Side-chain recognition between a nanobody and a Gluconobacter GH32 domain

The site on this target, a GH32 C-terminal domain-containing protein from Gluconobacter, asks a binder to accommodate charged and greasy groups side by side. Its loops carry acids, an arginine, a methionine and aromatic rings, while the adjoining strands offer mostly small side chains and a glutamate. Burying such a surface removes water from polar groups that then need new partners.

Target sequence: MAWKLPDSVADCTDFADAVLELQLIIGPDGDVAVLTVAATEDGMFGTEILYDPTRRELVVDRSRSGVLVPDTTFTTRHVAPLSPQDGVVRLRVIVDRSSVEIFAADGLVRMTEVVFPPPHATTVTLGSYAGSACFRSVKARWFR

Starting nanobody sequence: EVQLVESGGGLVQAGGSLRLSCVASGITVETSTLAWYRQPPGNERDWVATITRYTLYYADSVKGRFTVSRDNAKNTLYLQMNSLEPEDTATYYCWDFNNQIWGQGTLVTVSS

Backbone model:
């Protein structure tokens, strides 16, 4: 499933930026779940967030999040251990113009990434490696 | 040196199928972001599909008919094209995001 931020988010510019919040509940079984945020429709840019249920790992890969600072020694792929709680993985993802924050395990797992998305990189997609990842709940809202 | 070499183009009748290959050297296809583009005769190059390390994207005009895949052991990207239409006639190119490199292209002609 894929959708993008509405163009009317720009009409909510009483605030300088629109912020997107995603809340996801991912089942404990299946293949790797893939969430891509701040993405272009052609997939050339995006910040990729993965949960691997076999390895019990949360991965954030910002290598294609946009134009990086000229000093490219930054680590672009970060991995955190994450076991299911109450049989599921709960993620809260906050997407701002220049940052992506991921919270899991009631805030015990937190990853913050600086990103540089191009204009109109407003697409969010959900997927899996082999099509068997389980997204039990997906909620999206934006803030002013 | 990064090189991308497309092959598999040819003449096919409408409704037919064709599989294109893009053999890569100098990059690892498994972890690369690669794309297929096509250039119809006399027109600009159009985006067709993208494969990233983790997921796939397709242009609306090819969804359900075209499938991108890769063979990591052969370091090769594929484009499986089914239910071909005359409008699919174009030179097809593979493209590597990180290095901004195009292949030489392979011509697909779909006759009615």
């Amino acid at each position: 499933m894929a959708w993008k931020l509405p163009d009317s988010v720009a009409d909510c510019t009483d605030f300088a930026d629109a912020v997107l919040e995603l809340q996801l509940i991912i089942g404990p079984d299946g293949d790797v779940a893939v969430l891509t945020v701040a993405a272009t429709e052609d997939g050339m840019f995006g910040t990729e967030i993965l949960y691997d249920p076999t390895r019990r790992e949360l991965v954030v890969d910002r290598s294609r999040s946009g134009v990086l600072v000229p000093d490219t020694t930054f680590t672009t792929r970060h991995v955190a251990p994450l076991s299911p709680q109450d049989g599921v993985v709960r993620l809260r993802v906050i997407v701002d113009r220049s940052s992506v924050e991921i919270f899991a395990a009631d805030g015990l797992v937190r990853m913050t990434e600086v990103v540089f998305p191009p204009p109109h990189a407003t697409t969010v997609t959900l997927g899996s490696y082999a099509g068997s990842a389980c997204f039990r709940s997906v909620k999206a809202r934006w803030f002013r | 040196e990064v090189q991308l070499v497309e092959s598999g183009g040819g003449l096919v009748q409408a409704g037919g199928s064709l599989r294109l290959s893009c053999v890569a050297s100098g990059i690892t296809v498994e972890t690369s972001t690669l794309a297929w583009y096509r250039q119809p005769p006399g027109n600009e190059r159009d985006w067709v599909a993208t494969i990233t390390r983790y997921t796939l994207y397709y242009a609306d005009s090819v969804k359900g008919r075209f499938t991108v895949s890769r063979d990591n052991a052969k370091n090769t990207l594929y484009l499986q094209m089914n239910s071909l239409e005359p409008e699919d006639t174009a030179t097809y190119y593979c493209w590597d995001f990180n290095n901004q490199i195009w292949g030489q292209g392979t011509l697909v002609t779909v006759s009615s």

Numbering runs sequentially along each chain rather than by an antibody scheme. All structures and outcomes here are computed, and none has been measured. Each variant is built from and compared with the reference, the best design up to that point.

1. When Y57R and F97I are introduced together, the predicted complex is far weaker. In the reference, binder Tyr57 in CDR2 lies against target Asp42 and Gly43, and Phe97 in CDR3 against target Met44, Phe45 and Arg64. The variant yields no reliable pose, and the loss cannot be assigned to either substitution alone.

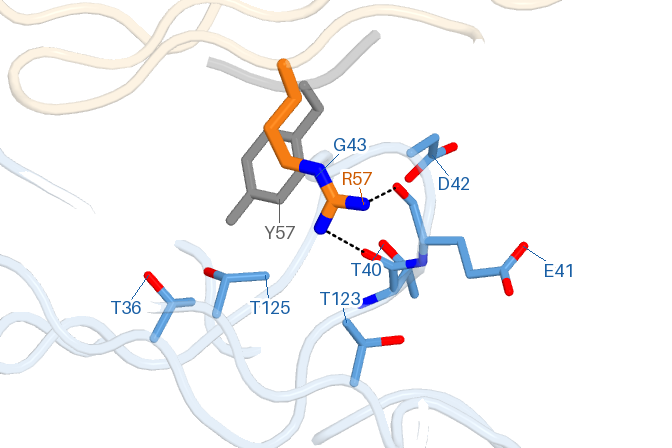
Y57R beside target Glu41, Asp42, Gly43 and Thr125, with the old side chain gray, the new one orange and target residues blue. Here and below, any dashes link polar atoms that lie close in one sampled model; only those that persist from model to model count as bonds in the text.

2. The Y54D change badly hurts predicted binding. Binder Tyr54 in CDR2 contacts target Val34, Glu48, Leu50, Asp61 and Tyr129, and hydrogen-bonds to Asp61 and Arg77. With aspartate, no convincing complex forms in the model. A carboxylate placed near two target acids is a plausible cause, despite the nearby arginine.

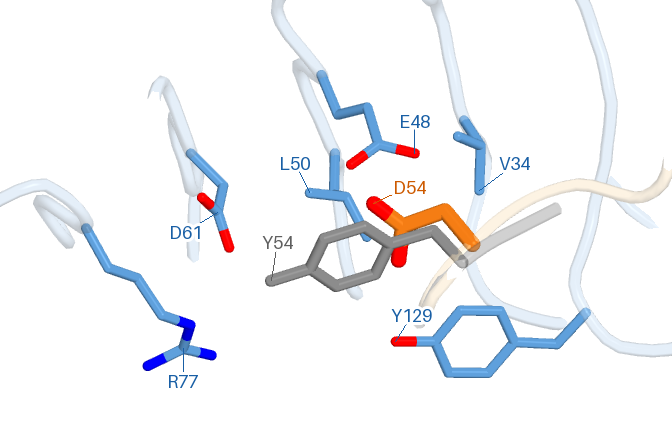
Y54D laid onto the earlier pose, with target Val34, Glu48, Asp61, Arg77 and Tyr129.

3. F97K gives what is predicted to be a better binder, and it becomes the reference. The binder's lysine keeps the contact with target Met44, which its methylene chain is suited to make, but gives up those of phenylalanine with Phe45 and Arg64. No salt bridge appears, so the contacts leave the gain unexplained.

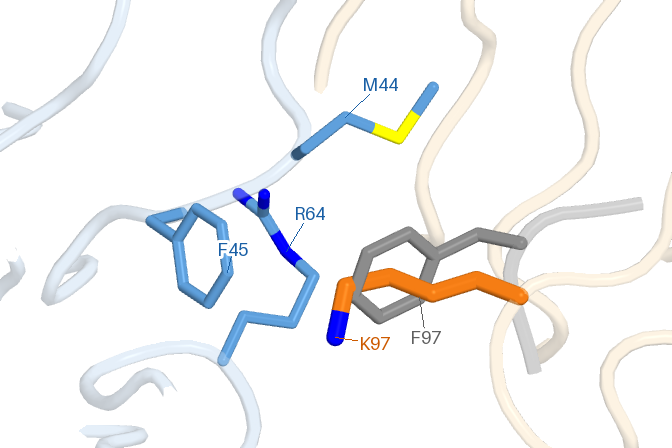
F97K with target Met44, Phe45 and Arg64.

4. The pair R53A and Y54L is computed to be neutral for binding and is not kept. Binder Arg53 in CDR2 sits near the like charge of target Arg77, which alanine only grazes. Leu54 rests on target Leu50, Asp61 and Arg77 and makes a backbone hydrogen bond to Tyr129. Binder Trp47 also reaches target Glu41, and Tyr57 hydrogen-bonds to target Glu48 and Arg64. These gains may offset the lost tyrosine bonds.

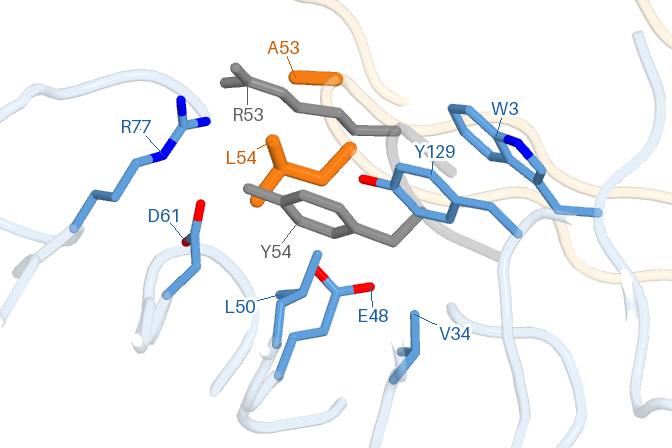
Y54L and R53A with target Leu50, Asp61, Arg77 and Tyr129.

5. The T28D variant and the reference are expected to bind about equally, so the reference stands. Neither threonine nor aspartate at this CDR1 position holds a contact with the target, and the added charge presumably stays in water.

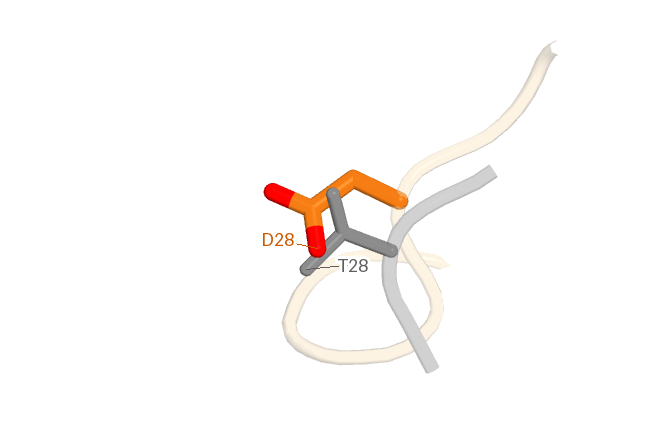
T28D, with no target residue near enough to draw.

6. Predicted affinity for the T33V variant stays about the same, and it is set aside. Valine replaces a hydroxyl with a methyl in CDR1 and, like threonine, leans on target Arg64, suggesting that shape is enough here. Elsewhere, binder Lys97 gains contact with target Phe45, while Tyr54 loses its hydrogen bond to target Arg77.

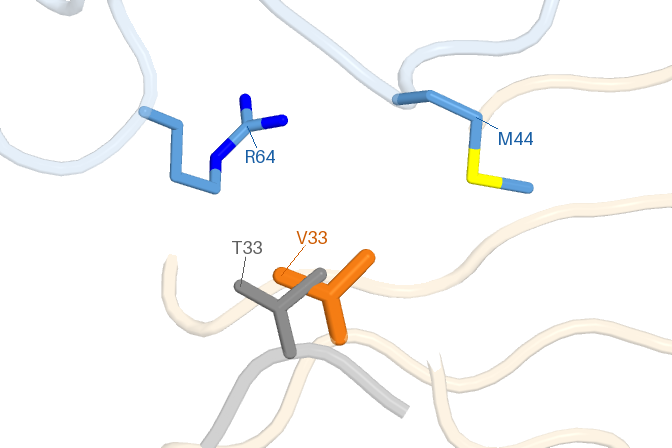
T33V with target Met44 and Arg64.

7. When T31E is introduced, the modelled complex is about as tight as before, and the reference is retained. This CDR1 position has no lasting contact with the target as either threonine or glutamate.

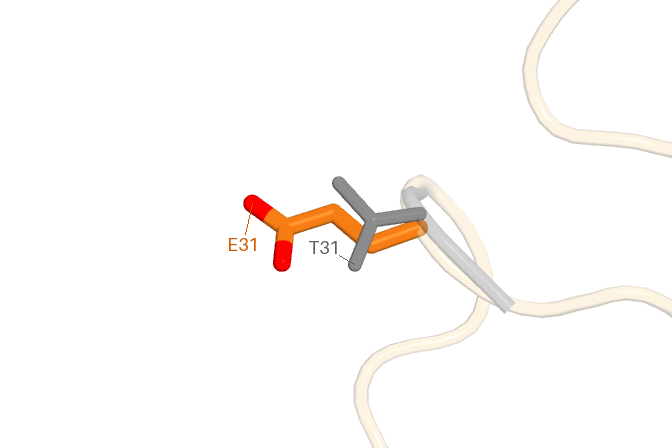
T31E, with no target residue within drawing range.

8. The combined Y54R and Y57T change hurts predicted binding. Binder Arg54 forms salt bridges with target Glu48 and Asp61 and a hydrogen bond to Tyr129, but also approaches the positive Arg77. Thr57 still meets target Asp42 and Gly43. The pose shifts, and the binder loses the Thr33 contact with target Arg64 and the Thr52 hydrogen bond to target Glu48. Either substitution could be responsible, but the new salt bridges evidently do not cover the cost.

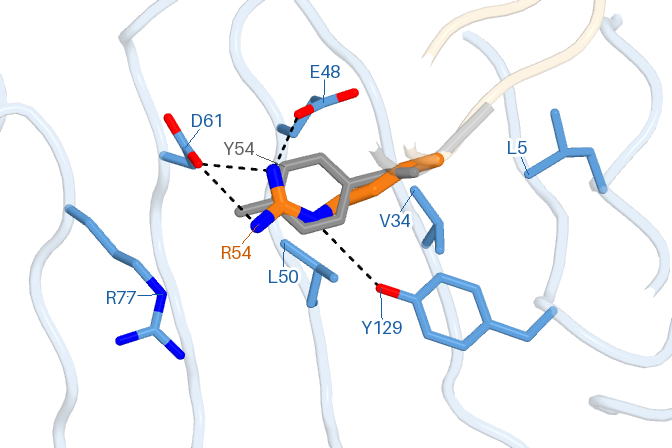
Y54R with target Glu48, Asp61, Arg77 and Tyr129.

9. Y54S makes a better binder by prediction and is carried forward. Serine relinquishes target Glu48, Leu50, Asp61 and Arg77, stays against Val34 and Tyr129, and forms a backbone-to-backbone hydrogen bond with target Ser128. Binder Arg53 now lies on target Tyr129, Thr55 on Thr125, and Trp47 on Glu41, while binder Thr33 and Thr52 loosen their hold. A small, uncharged residue seemingly lets CDR2 settle against the target strand, clear of the mixed charges that aspartate and arginine would face.

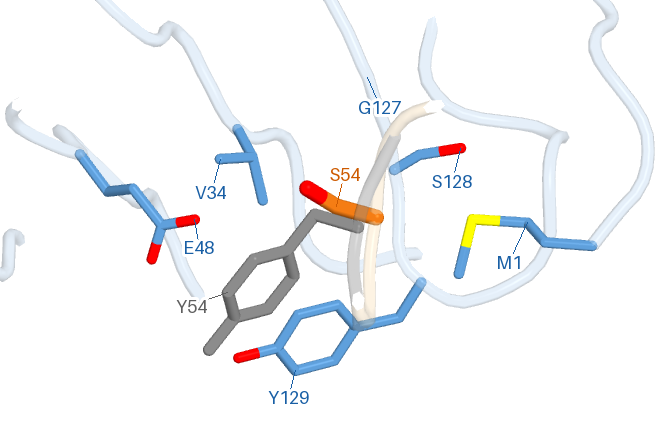
Y54S with target Val34, Ser128 and Tyr129, the old binder laid onto the new pose.

10. T31E, made on the new reference, is computed to be strongly destabilizing for binding. Binder residue 31 again stays clear of the target, yet binder Thr55 and Tyr57 lose their packing and hydrogen bond, respectively, with target Thr125. The link is unclear, but a substitution tolerated in one background need not be tolerated in another.

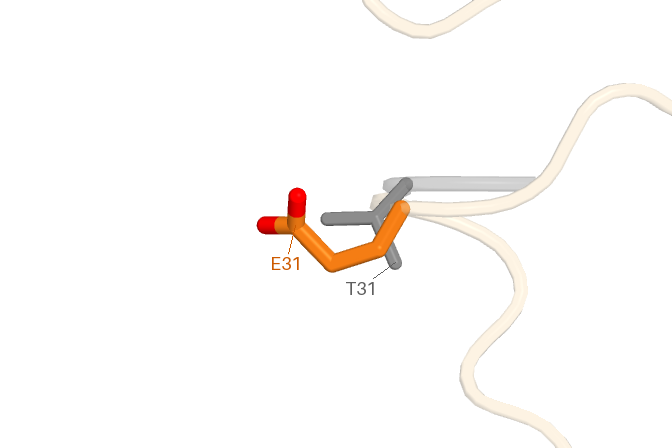
T31E in the Ser54 background, with no target residue close enough to show.

11. The N98Q variant is predicted to bind much as the reference does and is not adopted. Glutamine extends this CDR3 amide by one methylene, and neither form engages the target consistently.

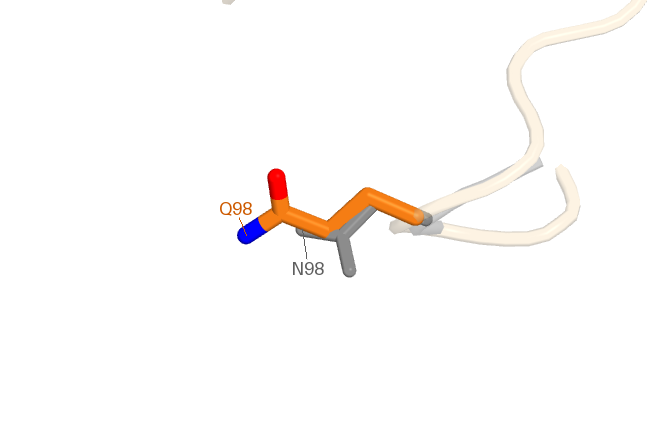
N98Q, with no target residue near enough to draw.

12. Predicted affinity for the N99Y variant falls sharply. Neither side chain at this CDR3 position keeps a target contact, but the pose shifts. Direct contacts offer no explanation, although the bulky ring might alter the loop's shape.

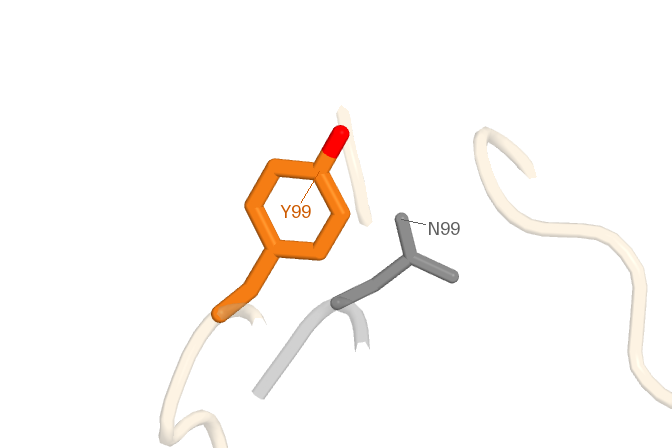
N99Y, with no target residue within drawing range.

13. When R53L is introduced, the modelled complex is much weaker. Leucine still touches target Tyr129, as the binder's arginine does, but neighbouring Thr55 leaves target Thr125. In the Ser54 arrangement, arginine may offer the ring a cation–π interaction that leucine cannot. Alanine was tolerated here, but alongside Leu54 and with different contacts.

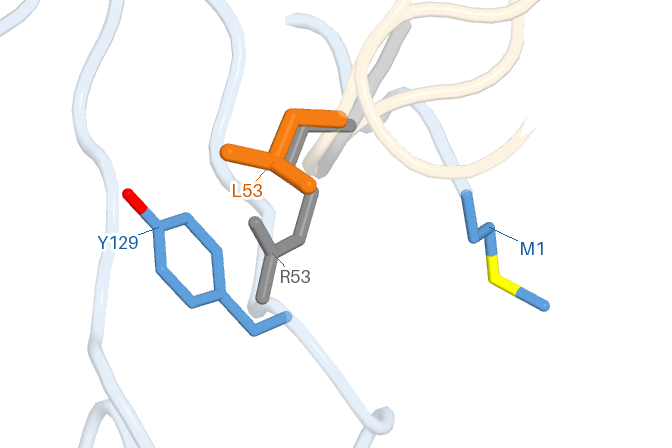
R53L with target Met1 and Tyr129.

14. The L56F change greatly hurts predicted binding. Binder Leu56 in CDR2 only brushes target Met1, whereas phenylalanine settles on target Tyr129 and the pose moves. Binder Arg53 leaves that ring for the vicinity of target Arg77, and Ser54 loses both target Val34 and the backbone bond to Ser128. Binder Thr33 and Thr52 regain target Arg64, but the new aromatic contact appears to displace a better arrangement.

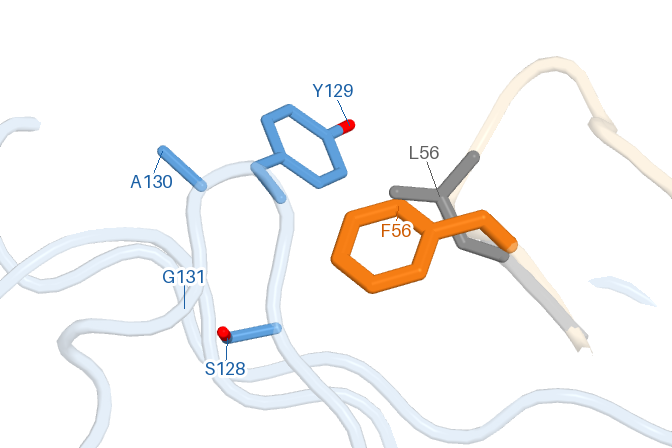
L56F with target Ser128 and Tyr129, the old binder laid onto the new pose.

15. T55F gives what is expected to be a far worse binder. Binder Thr55 in CDR2 fits against target Thr125, and with phenylalanine no dependable pose emerges. The ring is probably too large for a spot so close to the strand.

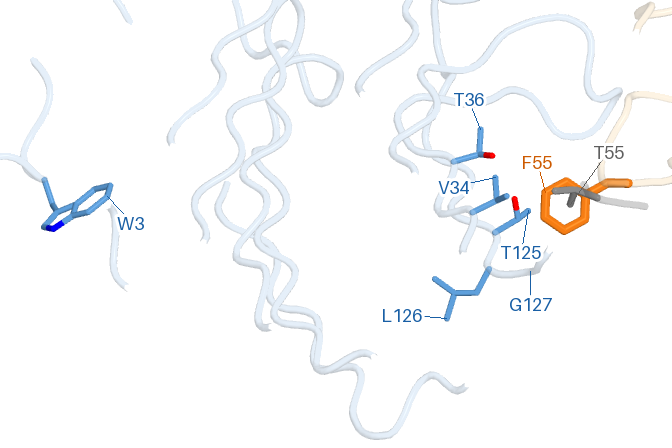
T55F with target Val34, Thr36, Thr125 and Gly127.

16. R53Y is computed to be severely destabilizing for binding. The binder's arginine rests on target Tyr129, while the tyrosine variant cannot be placed with confidence. Together with the leucine result, this suggests that the present arrangement needs arginine's charge or flexible reach more than hydrophobic bulk.

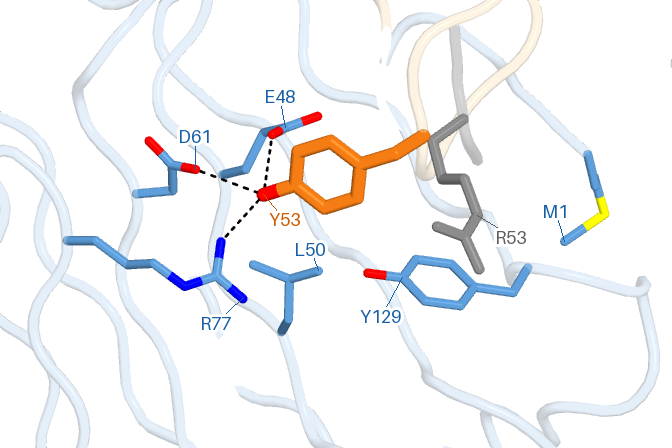
R53Y with target Glu48, Asp61, Arg77 and Tyr129.

17. The variant with T33V and L56K is predicted to bind more tightly than the reference, and it takes over. Binder Val33 packs against target Arg64, which threonine now scarcely reaches. Lys56 has no persistent target contact and presumably faces water. Either substitution may contribute, since T33V alone was neutral in an earlier background and L56K is untested alone.

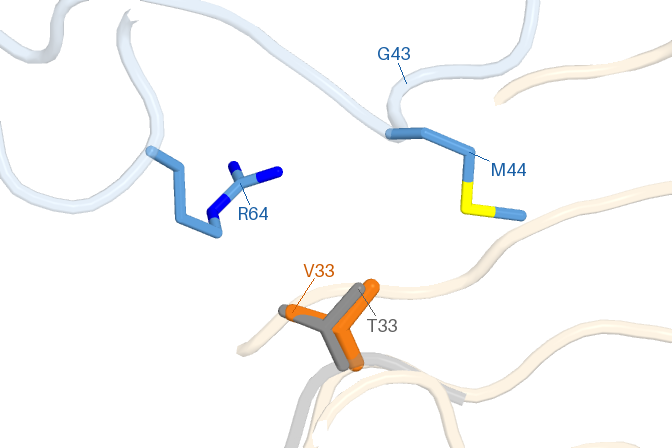
T33V with target Gly43, Met44 and Arg64.

The best design overall carries T33V, Y54S, L56K and F97K. Its modelled interface is confident, and its predicted binding is far better than that of the starting nanobody.

Final sequence: EVQLVESGGGLVQAGGSLRLSCVASGITVETSVLAWYRQPPGNERDWVATITRSTKYYADSVKGRFTVSRDNAKNTLYLQMNSLEPEDTATYYCWDKNNQIWGQGTLVTVSS

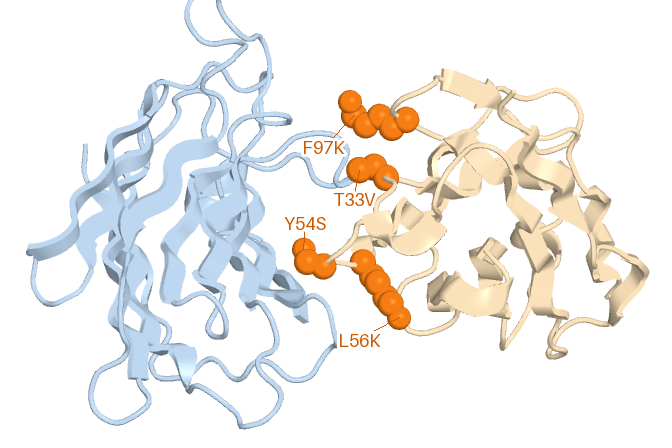
The final complex, with the target pale blue, the binder pale orange and side chains that differ from the start as orange spheres.

The predictions favor a binder whose CDR2 lies close along the target's strand. This calls for arginine at binder position 53 against target Tyr129, a small neutral residue at 54 whose backbone pairs with target Ser128, and a compact threonine at 55 against target Thr125. Binder Tyr57 hydrogen-bonds to that same threonine and covers target Asp42 and Gly43.

The target's loops provide the rest of the modelled grip. Binder Trp47 lies on target Glu41 and Asp42, and Thr50 hydrogen-bonds to the Asp42 backbone. Binder Tyr37, Trp95 and Lys97 gather around target Met44, with lysine favored over phenylalanine at 97, and a small branched residue at 33 meets target Arg64.

The predictions disfavor aspartate at binder position 54 and possibly arginine there, leucine or tyrosine at 53, and aromatic rings at 55, 56 or 99. Once Ser54 is present they also disfavor glutamate at 31, so even positions outside the interface deserve rechecking whenever the contacts rearrange.